# Mutating an antibody Fv against ribosomal protein uL29

The target is bacterial uL29, a protein of the large ribosomal subunit. Its site is mostly helical, with many acidic side chains among polar, basic and hydrophobic ones. All structures and outcomes described here are computed, and none has been tested in the laboratory.

Target sequence: METKELRDMSADDLRNKRDALREEIAHLKLKKATSRLENPMSLKATKRDLARLETILREKTAAPK

Starting Fv: VH: QVQLVQSGAEVKKPGSSVKVSCKASGGSFSNLGISWVRQAPGQGLEWMGWILFSNGKTNYAQKFQGRVIITADESSNTAYMELNSLKSEDTAVYYCAKQLIFELPYYGPVLPTPMDIWGQGTMVTVSS VL: DIVLTQTPLSLPVSLGDQASISCRSSQSLLSSYGNNYLHWYLQKPGQSPKLLIYKASRLRSGVPDRFSGSGSGTDFTLKISRVEAEDLGVYFCSQTLRANSHTFGAGTKLELK

Predicted starting complex, target first:
Amino acid sequence: METKELRDMSADDLRNKRDALREEIAHLKLKKATSRLENPMSLKATKRDLARLETILREKTAAPK
Amino acid sequence: QVQLVQSGAEVKKPGSSVKVSCKASGGSFSNLGISWVRQAPGQGLEWMGWILFSNGKTNYAQKFQGRVIITADESSNTAYMELNSLKSEDTAVYYCAKQLIFELPYYGPVLPTPMDIWGQGTMVTVSS
Amino acid sequence: DIVLTQTPLSLPVSLGDQASISCRSSQSLLSSYGNNYLHWYLQKPGQSPKLLIYKASRLRSGVPDRFSGSGSGTDFTLKISRVEAEDLGVYFCSQTLRANSHTFGAGTKLELK
């Protein structure tokens, strides 16, 4: 996931992408819990993407001082 | 910001086809989708389908499956909706709308967002 | 398809009134993560629809805070705390829960008495 693409997104678009990543994480956790997760790094990668998005969303919605 | 500009009004005969264009400008998103929605005179809104620019993947409303073809040209940032076998009940304003479509890389659900930016509409009149 | 039923179909108001519009879904619009895929649009005469509220209660950037959305699952409400002239038009609820099926309510016309 490219930082430039995230920075070009509106706050509303970022909130919608955050929801999508959170739903993916929930699905991957279910696969892991039922031993159906074929790529064990997928959950970690998705969590990293979410953390990056949340940082950018926080920056984009912070009031200037 | 993002703008969607559609092709001009069309008058068609029953049994023919129409192809409406929708040019996006002012931005590019990796998850950019375009939905098509129509509105018959004095009627409500009816979703027809969407296309994802990045890979050309489509989803069509069941009512239009087999009659509608949605395509996209990434080089011109233009989406197209072609409706075949036109009938008088297809007379409507046809809108395109920006819709982010998230295909998740590891398990792959498609999570459509709301349609947030709409084109100006294209009137298509089907008369005998 | 998921059917959205809006009530009322016509809502006469005076400027400054509170307005309330209902949308009921034939199936739950609540995702497994807790998001409601129900959205509200306003269409003014001769214009394209404009998004006001997404995912039941999230106000789109630039929309006045006199608009609010509430509800979950099958029952949703749009409220306008004090109606202004620019708020007149037809309000549609819409759902995007499934990739292959998006539907709209029939609309509620907000008009002056």
């Amino acid at each position: 996931m490219e930082t430039k693409e995230l920075r070009d997104m509106s706050a509303d678009d970022l909130r919608n992408k955050r929801d999508a990543l959170r739903e993916e994480i929930a699905h991957l956790k279910l696969k892991k819990a039922t031993s159906r997760l074929e790529n064990p790094m997928s959950l970690k990668a998705t969590k990293r993407d979410l953390a990056r998005l949340e940082t950018i969303l926080r920056e984009k919605t912070a009031a200037p001082k | 910001q993002v703008q969607l500009v559609q092709s001009g009004a069309e008058v068609k005969k029953p049994g023919s086809s129409v192809k409406v264009s929708c040019k996006a400008s002012g931005g590019s998103f990796s998850n950019l989708g375009i939905s098509w929605v129509r509105q018959a005179p004095g009627q409500g809104l009816e979703w027809m389908g969407w296309i994802l620019f990045s890979n050309g993947k489509t989803n069509y409303a069941q009512k239009f499956q087999g009659r509608v073809i949605i395509t996209a040209d990434e080089s011109s940032n233009t989406a197209y909706m072609e409706l075949n076998s036109l009938k008088s009940e297809d007379t409507a304003v046809y809108y395109c709308a920006k819709q982010l479509i998230f295909e998740l890389p590891y398990y792959g659900p498609v999570l459509p967002t709301p349609m947030d930016i709409w084109g100006q509409g294209t009137m298509v009149t089907v008369s005998s | 398809d998921i059917v959205l039923t809006q009530t009322p179909l016509s809502l006469p108001v005076s400027l400054g009134d509170q307005a309330s519009i209902s949308c009921r879904s034939s199936q739950s619009l609540l995702s497994s993560y807790g998001n409601n895929y129900l959205h509200w649009y306003l269409q003014k005469p001769g214009q394209s629809p404009k998004l006001l509220i997404y995912k039941a209660s999230r106000l789109r950037s630039g929309v006045p805070d006199r608009f609010s959305g509430s509800g979950s699952g099958t029952d949703f409400t749009l409220k306008i705390s004090r109606v202004e002239a620019e708020d007149l038009g037809v309000y549609f609820c819409s759902q995007t829960l499934r990739a292959n099926s998006h539907t709209f309510g029939a609309g509620t016309k907000l008009e002056l008495k």

Binder residues are marked HC (heavy chain) or LC (light chain) and numbered sequentially along each chain; unmarked residues belong to the target. Each candidate is built on and compared with the best design so far, the template, which is retained unless stated otherwise.

## 1. HC N31D, LC Y33N

HC N31 hydrogen-bonds to K17, and LC Y33 rests against E23. Computed binding goes up, and this candidate becomes the template. HC D31 forms a salt bridge with K17, while LC N33 hydrogen-bonds to E23 in place of LC N35 and LC Y37. Either new polar pairing may be responsible.

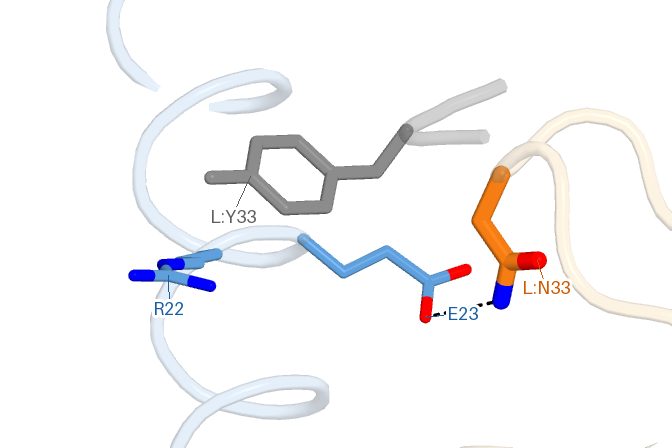
LC Y33N beside R22 and E23, with the old side chain gray, the new orange and target residues blue. These views use one predicted model apiece and draw its polar contacts as dashes; a bond that most other predictions lack is treated as absent in the text.

## 2. HC F29Y, LC S32L

Neither residue contacts the target consistently in the template. The pair is predicted to impair binding. LC L32 reaches A26 and H27, but LC N33 loses its hydrogen bond to E23, so the added packing may cost a more useful interaction.

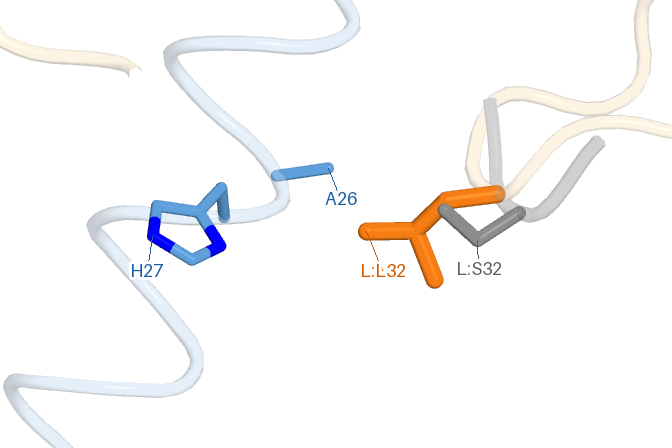
LC S32L near A26 and H27, with the old binder superposed on the new pose.

## 3. HC F102A, HC Y107R, LC Y54F

HC F102 covers N16, K17 and A20; HC Y107 lies along E23, E24 and H27; LC Y54 touches N16 and hydrogen-bonds to D12. Computed binding falls sharply, and the complex cannot be placed reliably. Removing two rings and a hydroxyl probably strips away too much interface.

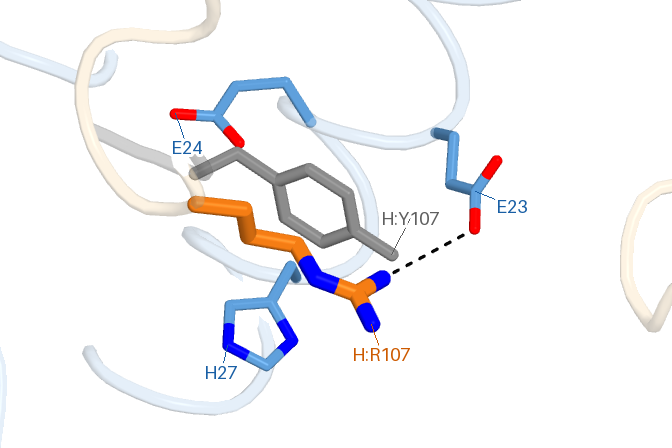
HC Y107R with E23, E24 and H27.

## 4. HC K98Y, HC L100I

Both residues meet D13, the lysine through a salt bridge and the leucine through packing. Predicted binding drops steeply, leaving no dependable pose. Losing the positive charge is a plausible cause, especially as acidic HC D116 also lies near D13.

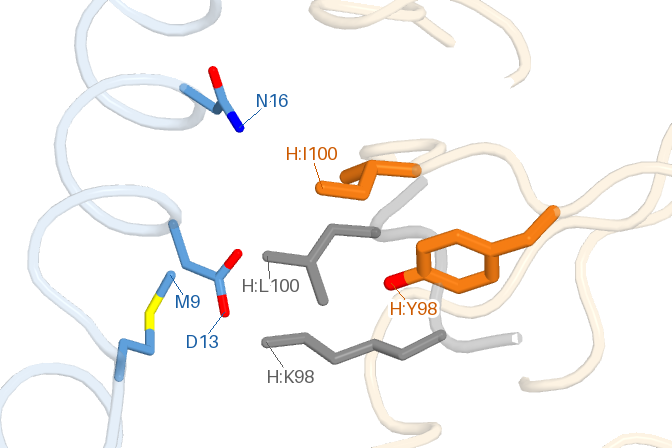
HC K98Y and HC L100I with M9, D13 and N16.

## 5. HC S28T, LC R58S, LC H102I

HC S28 touches D8, LC R58 forms a salt bridge with D19, and LC H102 has no regular partner on the target. The mutations are predicted to impair binding greatly. None of the replacements holds a target contact. The lost interactions may matter, as may an indirect effect of altering CDR-L3 at LC 102.

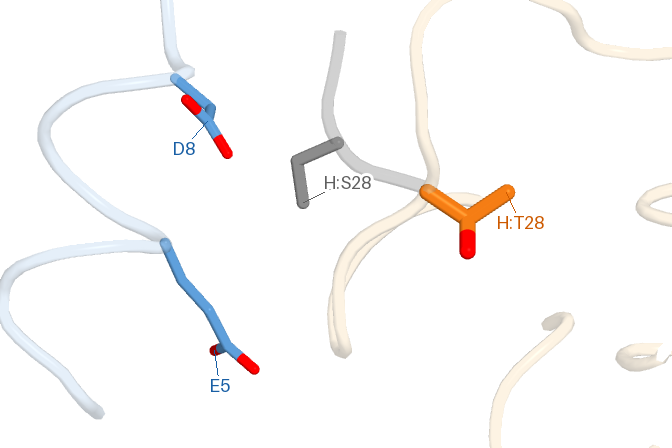
HC S28T with E5 and D8.

## 6. HC Y106R, LC R58P

HC Y106 sits against E24, L28 and S42, with a backbone hydrogen bond to E24, while LC R58 pairs with D19. Computed binding goes far down, and the pose becomes uncertain. Arginine may replace the ring poorly, and proline may distort CDR-L2.

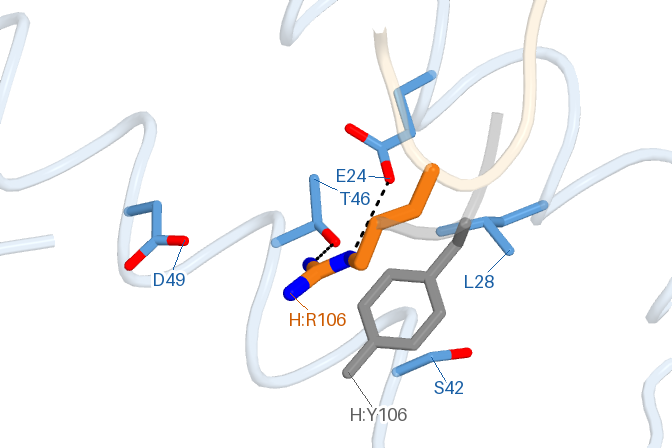
HC Y106R with E24, L28, S42, T46 and D49.

## 7. HC F29Y, HC G108P, HC L111I

None of these residues engages the target steadily in the template. Together the mutations are predicted to improve binding, and all are carried forward. HC P108 meets H27 and HC I111 meets A20, while HC Y29 makes no lasting contact. Proline and branched isoleucine may also stiffen CDR-H3 in a suitable shape.

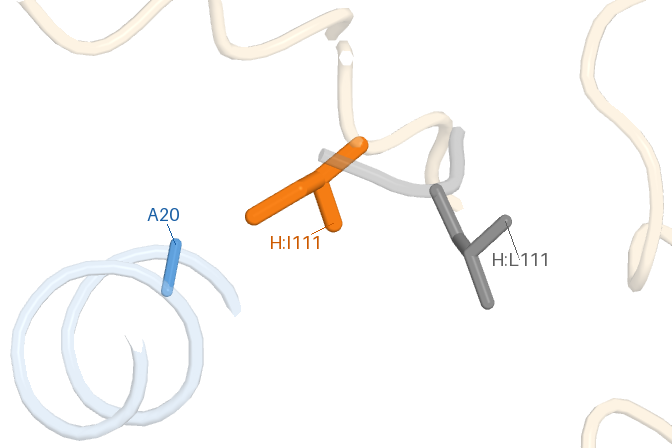
HC L111I beside A20.

## 8. HC S28L, HC L100I, HC F102L

HC S28 touches D8, HC L100 touches D13, and HC F102 spans N16, K17 and A20. A large fall in computed binding follows. HC I100 still reaches D13, but HC L28 loses D8 and HC L102 loses N16. Leucine may cover the helix less well than a flat ring.

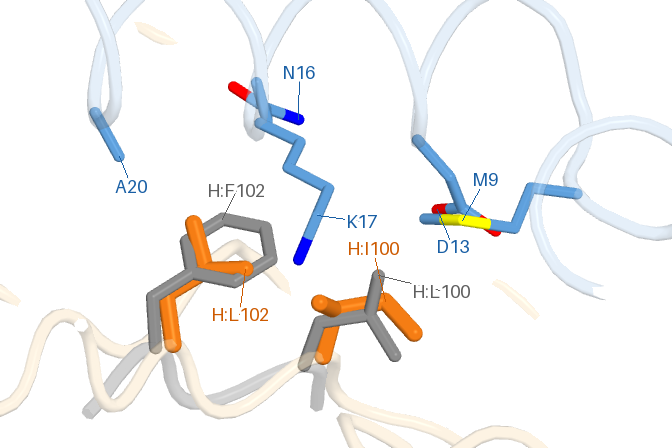
HC F102L and HC L100I with M9, D13, N16, K17 and A20.

## 9. HC S30G, HC Y106A, LC Y54N

HC S30 and LC Y54 hydrogen-bond to E5 and D12 respectively, and HC Y106 lies against E24, L28 and S42. Computed binding goes down. Both hydrogen bonds disappear, although LC N54 gains one to N16. HC A106 retains only L28 and the backbone bond to E24, suggesting that these smaller residues leave too little contact.

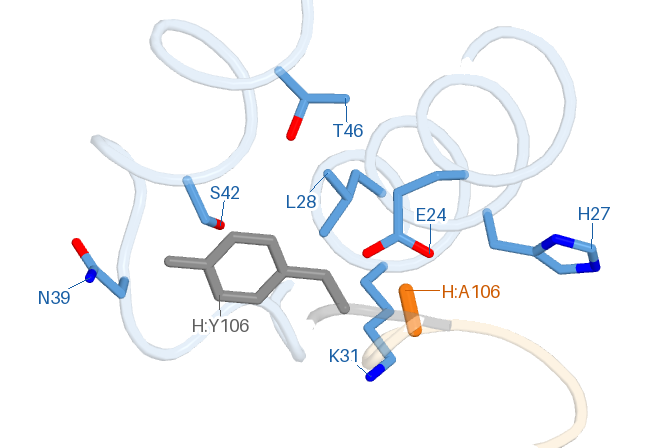
HC Y106A with nearby residues including E24, L28 and S42.

## 10. HC T113S, LC N35L

HC T113 rests on N16, and LC N35 only grazes D19. Predicted binding improves, making this the new template. HC S113 keeps N16, LC L35 settles against D19, and HC I111 extends to E23. A closer fit is the likely explanation, though neither mutation is tested alone.

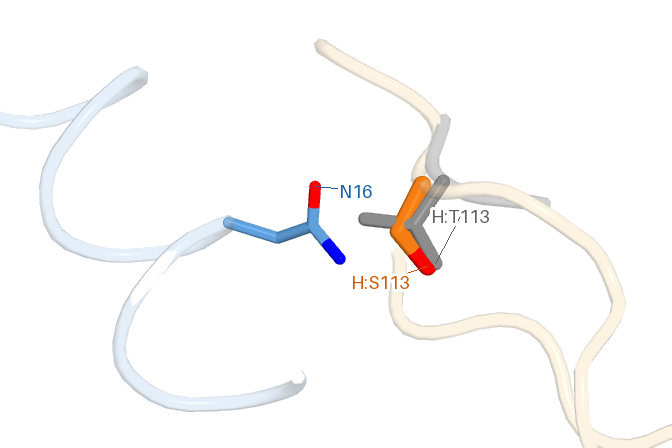
HC T113S beside N16.

## 11. HC D31N, HC Y107L, LC R60K

HC D31 pairs with K17, HC Y107 contacts E23, E24 and H27, and LC R60 brushes D12. Computed binding declines. The K17 salt bridge reverts to a hydrogen bond, HC L107 misses E24, and HC Y29 loses contacts it has by now acquired with D8 and M9. Any of these losses could contribute.

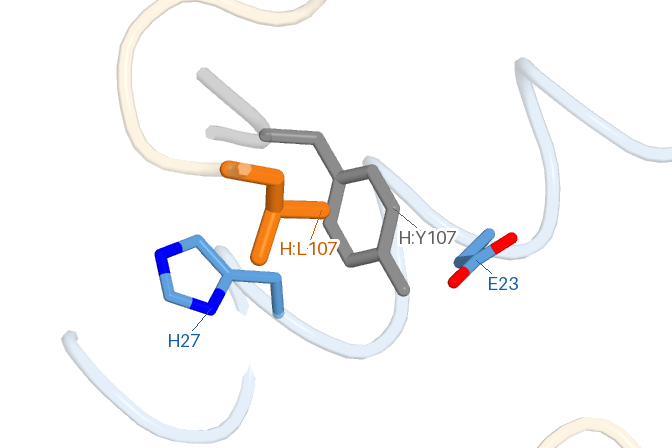
HC Y107L near E23 and H27, with the old binder superposed on the new pose.

## 12. LC L30V, LC R58S

LC L30 has no stable target contact, whereas LC R58 forms a salt bridge with D19. Computed binding is essentially unchanged, and the template stays. The bridge is lost, perhaps cheaply because LC K55 also pairs with D19 and LC S31 gains a hydrogen bond to E23.

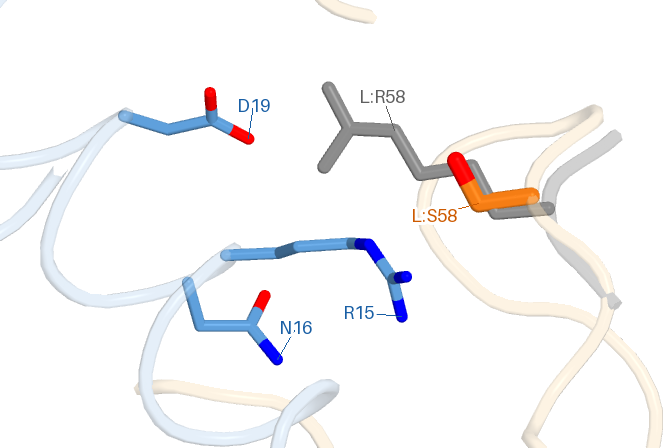
LC R58S with R15, N16 and D19.

## 13. HC S28T, HC V110P, LC R58S

HC S28 now skims E5, HC V110 has no steady partner, and LC R58 pairs with D19. Predicted binding holds about level, and the mutations are not kept. Again the bridge goes and LC S31 bonds to E23. Tolerance of two mutations shared with candidate 5 casts suspicion on LC H102I there, although the templates differ.

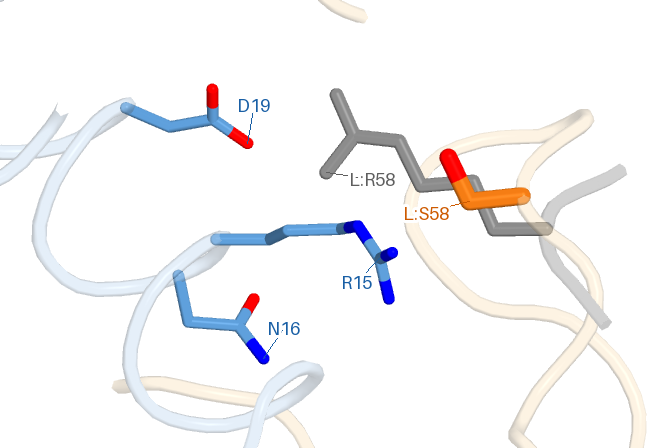
LC R58S beside R15, N16 and D19.

## 14. HC F102Y, HC S113H

Both residues touch N16, and HC F102 also covers K17 and A20. Computed binding drops substantially. HC H113 keeps N16, but HC Y102 shifts to A20 and L21, and CDR-H1 loses hydrogen bonds to E5 and D8. The added bulk may displace the binder.

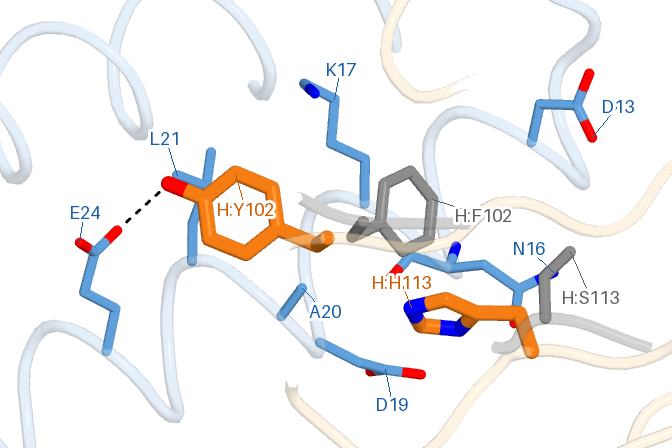
HC F102Y and HC S113H with residues including N16, K17, A20 and L21.

## 15. HC S30N, HC D31R

HC S30 hydrogen-bonds to E5, and HC D31 pairs with K17. This candidate is predicted to impair binding. HC N30 touches E5 without bonding, and HC R31 merely grazes it. Reversing the charge removes the salt bridge and probably repels K17.

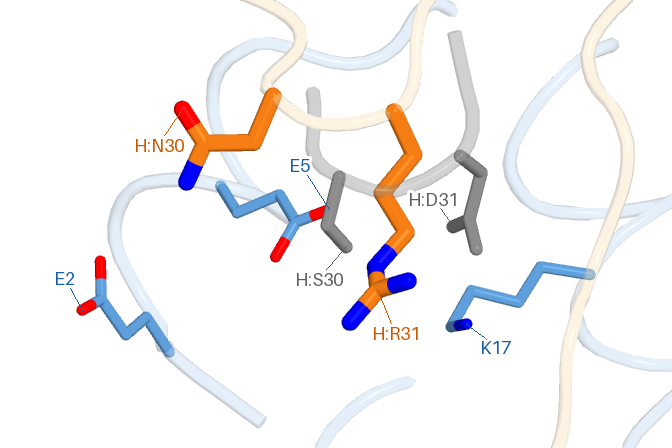
HC S30N and HC D31R with E2, E5 and K17.

## 16. HC Y107P, LC K55G

HC Y107 lies over E23, E24 and H27, while LC K55 bonds to N16 and pairs with D19. Computed binding falls heavily, with no trustworthy pose. Proline and glycine presumably cannot replace the ring and the charge, and both may alter loop shape.

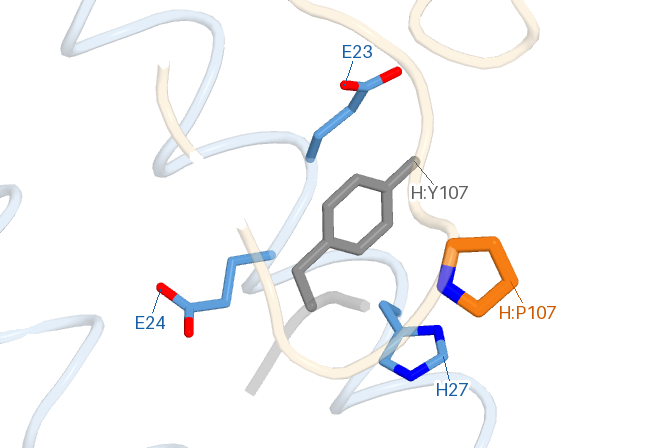
HC Y107P near E23, E24 and H27, with the variant superposed on the earlier pose.

## 17. HC Y107R, HC S113Y

HC Y107 spans E23, E24 and H27, and HC S113 touches N16. The pair is predicted to impair binding severely. HC R107 gains a salt bridge to E23 but leaves E24 and H27, and HC Y113 bonds to the N16 backbone. Meanwhile HC L104 loses A20, and HC Y106 loses S42 and its bond to E24. The new polar interactions apparently cannot offset a poorer CDR-H3 fit.

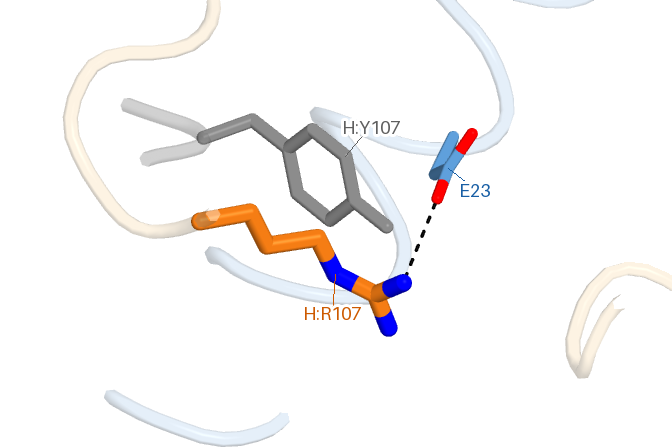
HC Y107R beside E23, with the old binder superposed on the new pose.

## What the predictions favor

Candidate 10 is the best design, with computed binding far above that of the start. It carries HC F29Y, HC N31D, HC G108P, HC L111I, HC T113S, LC Y33N and LC N35L.

Final Fv: VH: QVQLVQSGAEVKKPGSSVKVSCKASGGSYSDLGISWVRQAPGQGLEWMGWILFSNGKTNYAQKFQGRVIITADESSNTAYMELNSLKSEDTAVYYCAKQLIFELPYYPPVIPSPMDIWGQGTMVTVSS VL: DIVLTQTPLSLPVSLGDQASISCRSSQSLLSSNGLNYLHWYLQKPGQSPKLLIYKASRLRSGVPDRFSGSGSGTDFTLKISRVEAEDLGVYFCSQTLRANSHTFGAGTKLELK

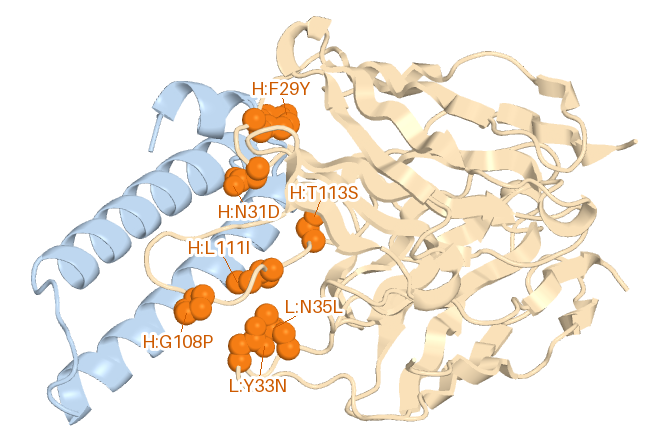
The final complex, with the target pale blue, the binder pale orange and mutated side chains as orange spheres.

Because every candidate combines mutations, preferences at single positions remain inferences. The predictions favor a CDR-H3 that lies closely along the helix from N16 to L28, using aromatic HC F102, HC Y106 and HC Y107, supported by nonpolar HC L104, HC P108 and HC I111 and a small residue at HC 113.

Around this core they favor matched charges, with HC D31 at K17, HC K98 at D13 and LC K55 at D19, whereas LC R58 appears dispensable. Hydrogen bonds from HC S30 to E5, LC N33 to E23 and LC Y54 to D12 round out the interface, along with LC L35 against D19. The predictions disfavor shrinking the aromatic residues, enlarging HC 113 or placing a positive charge at HC 31. Despite the acidic surface, every candidate that trades a CDR-H3 tyrosine for arginine is predicted to bind far less well.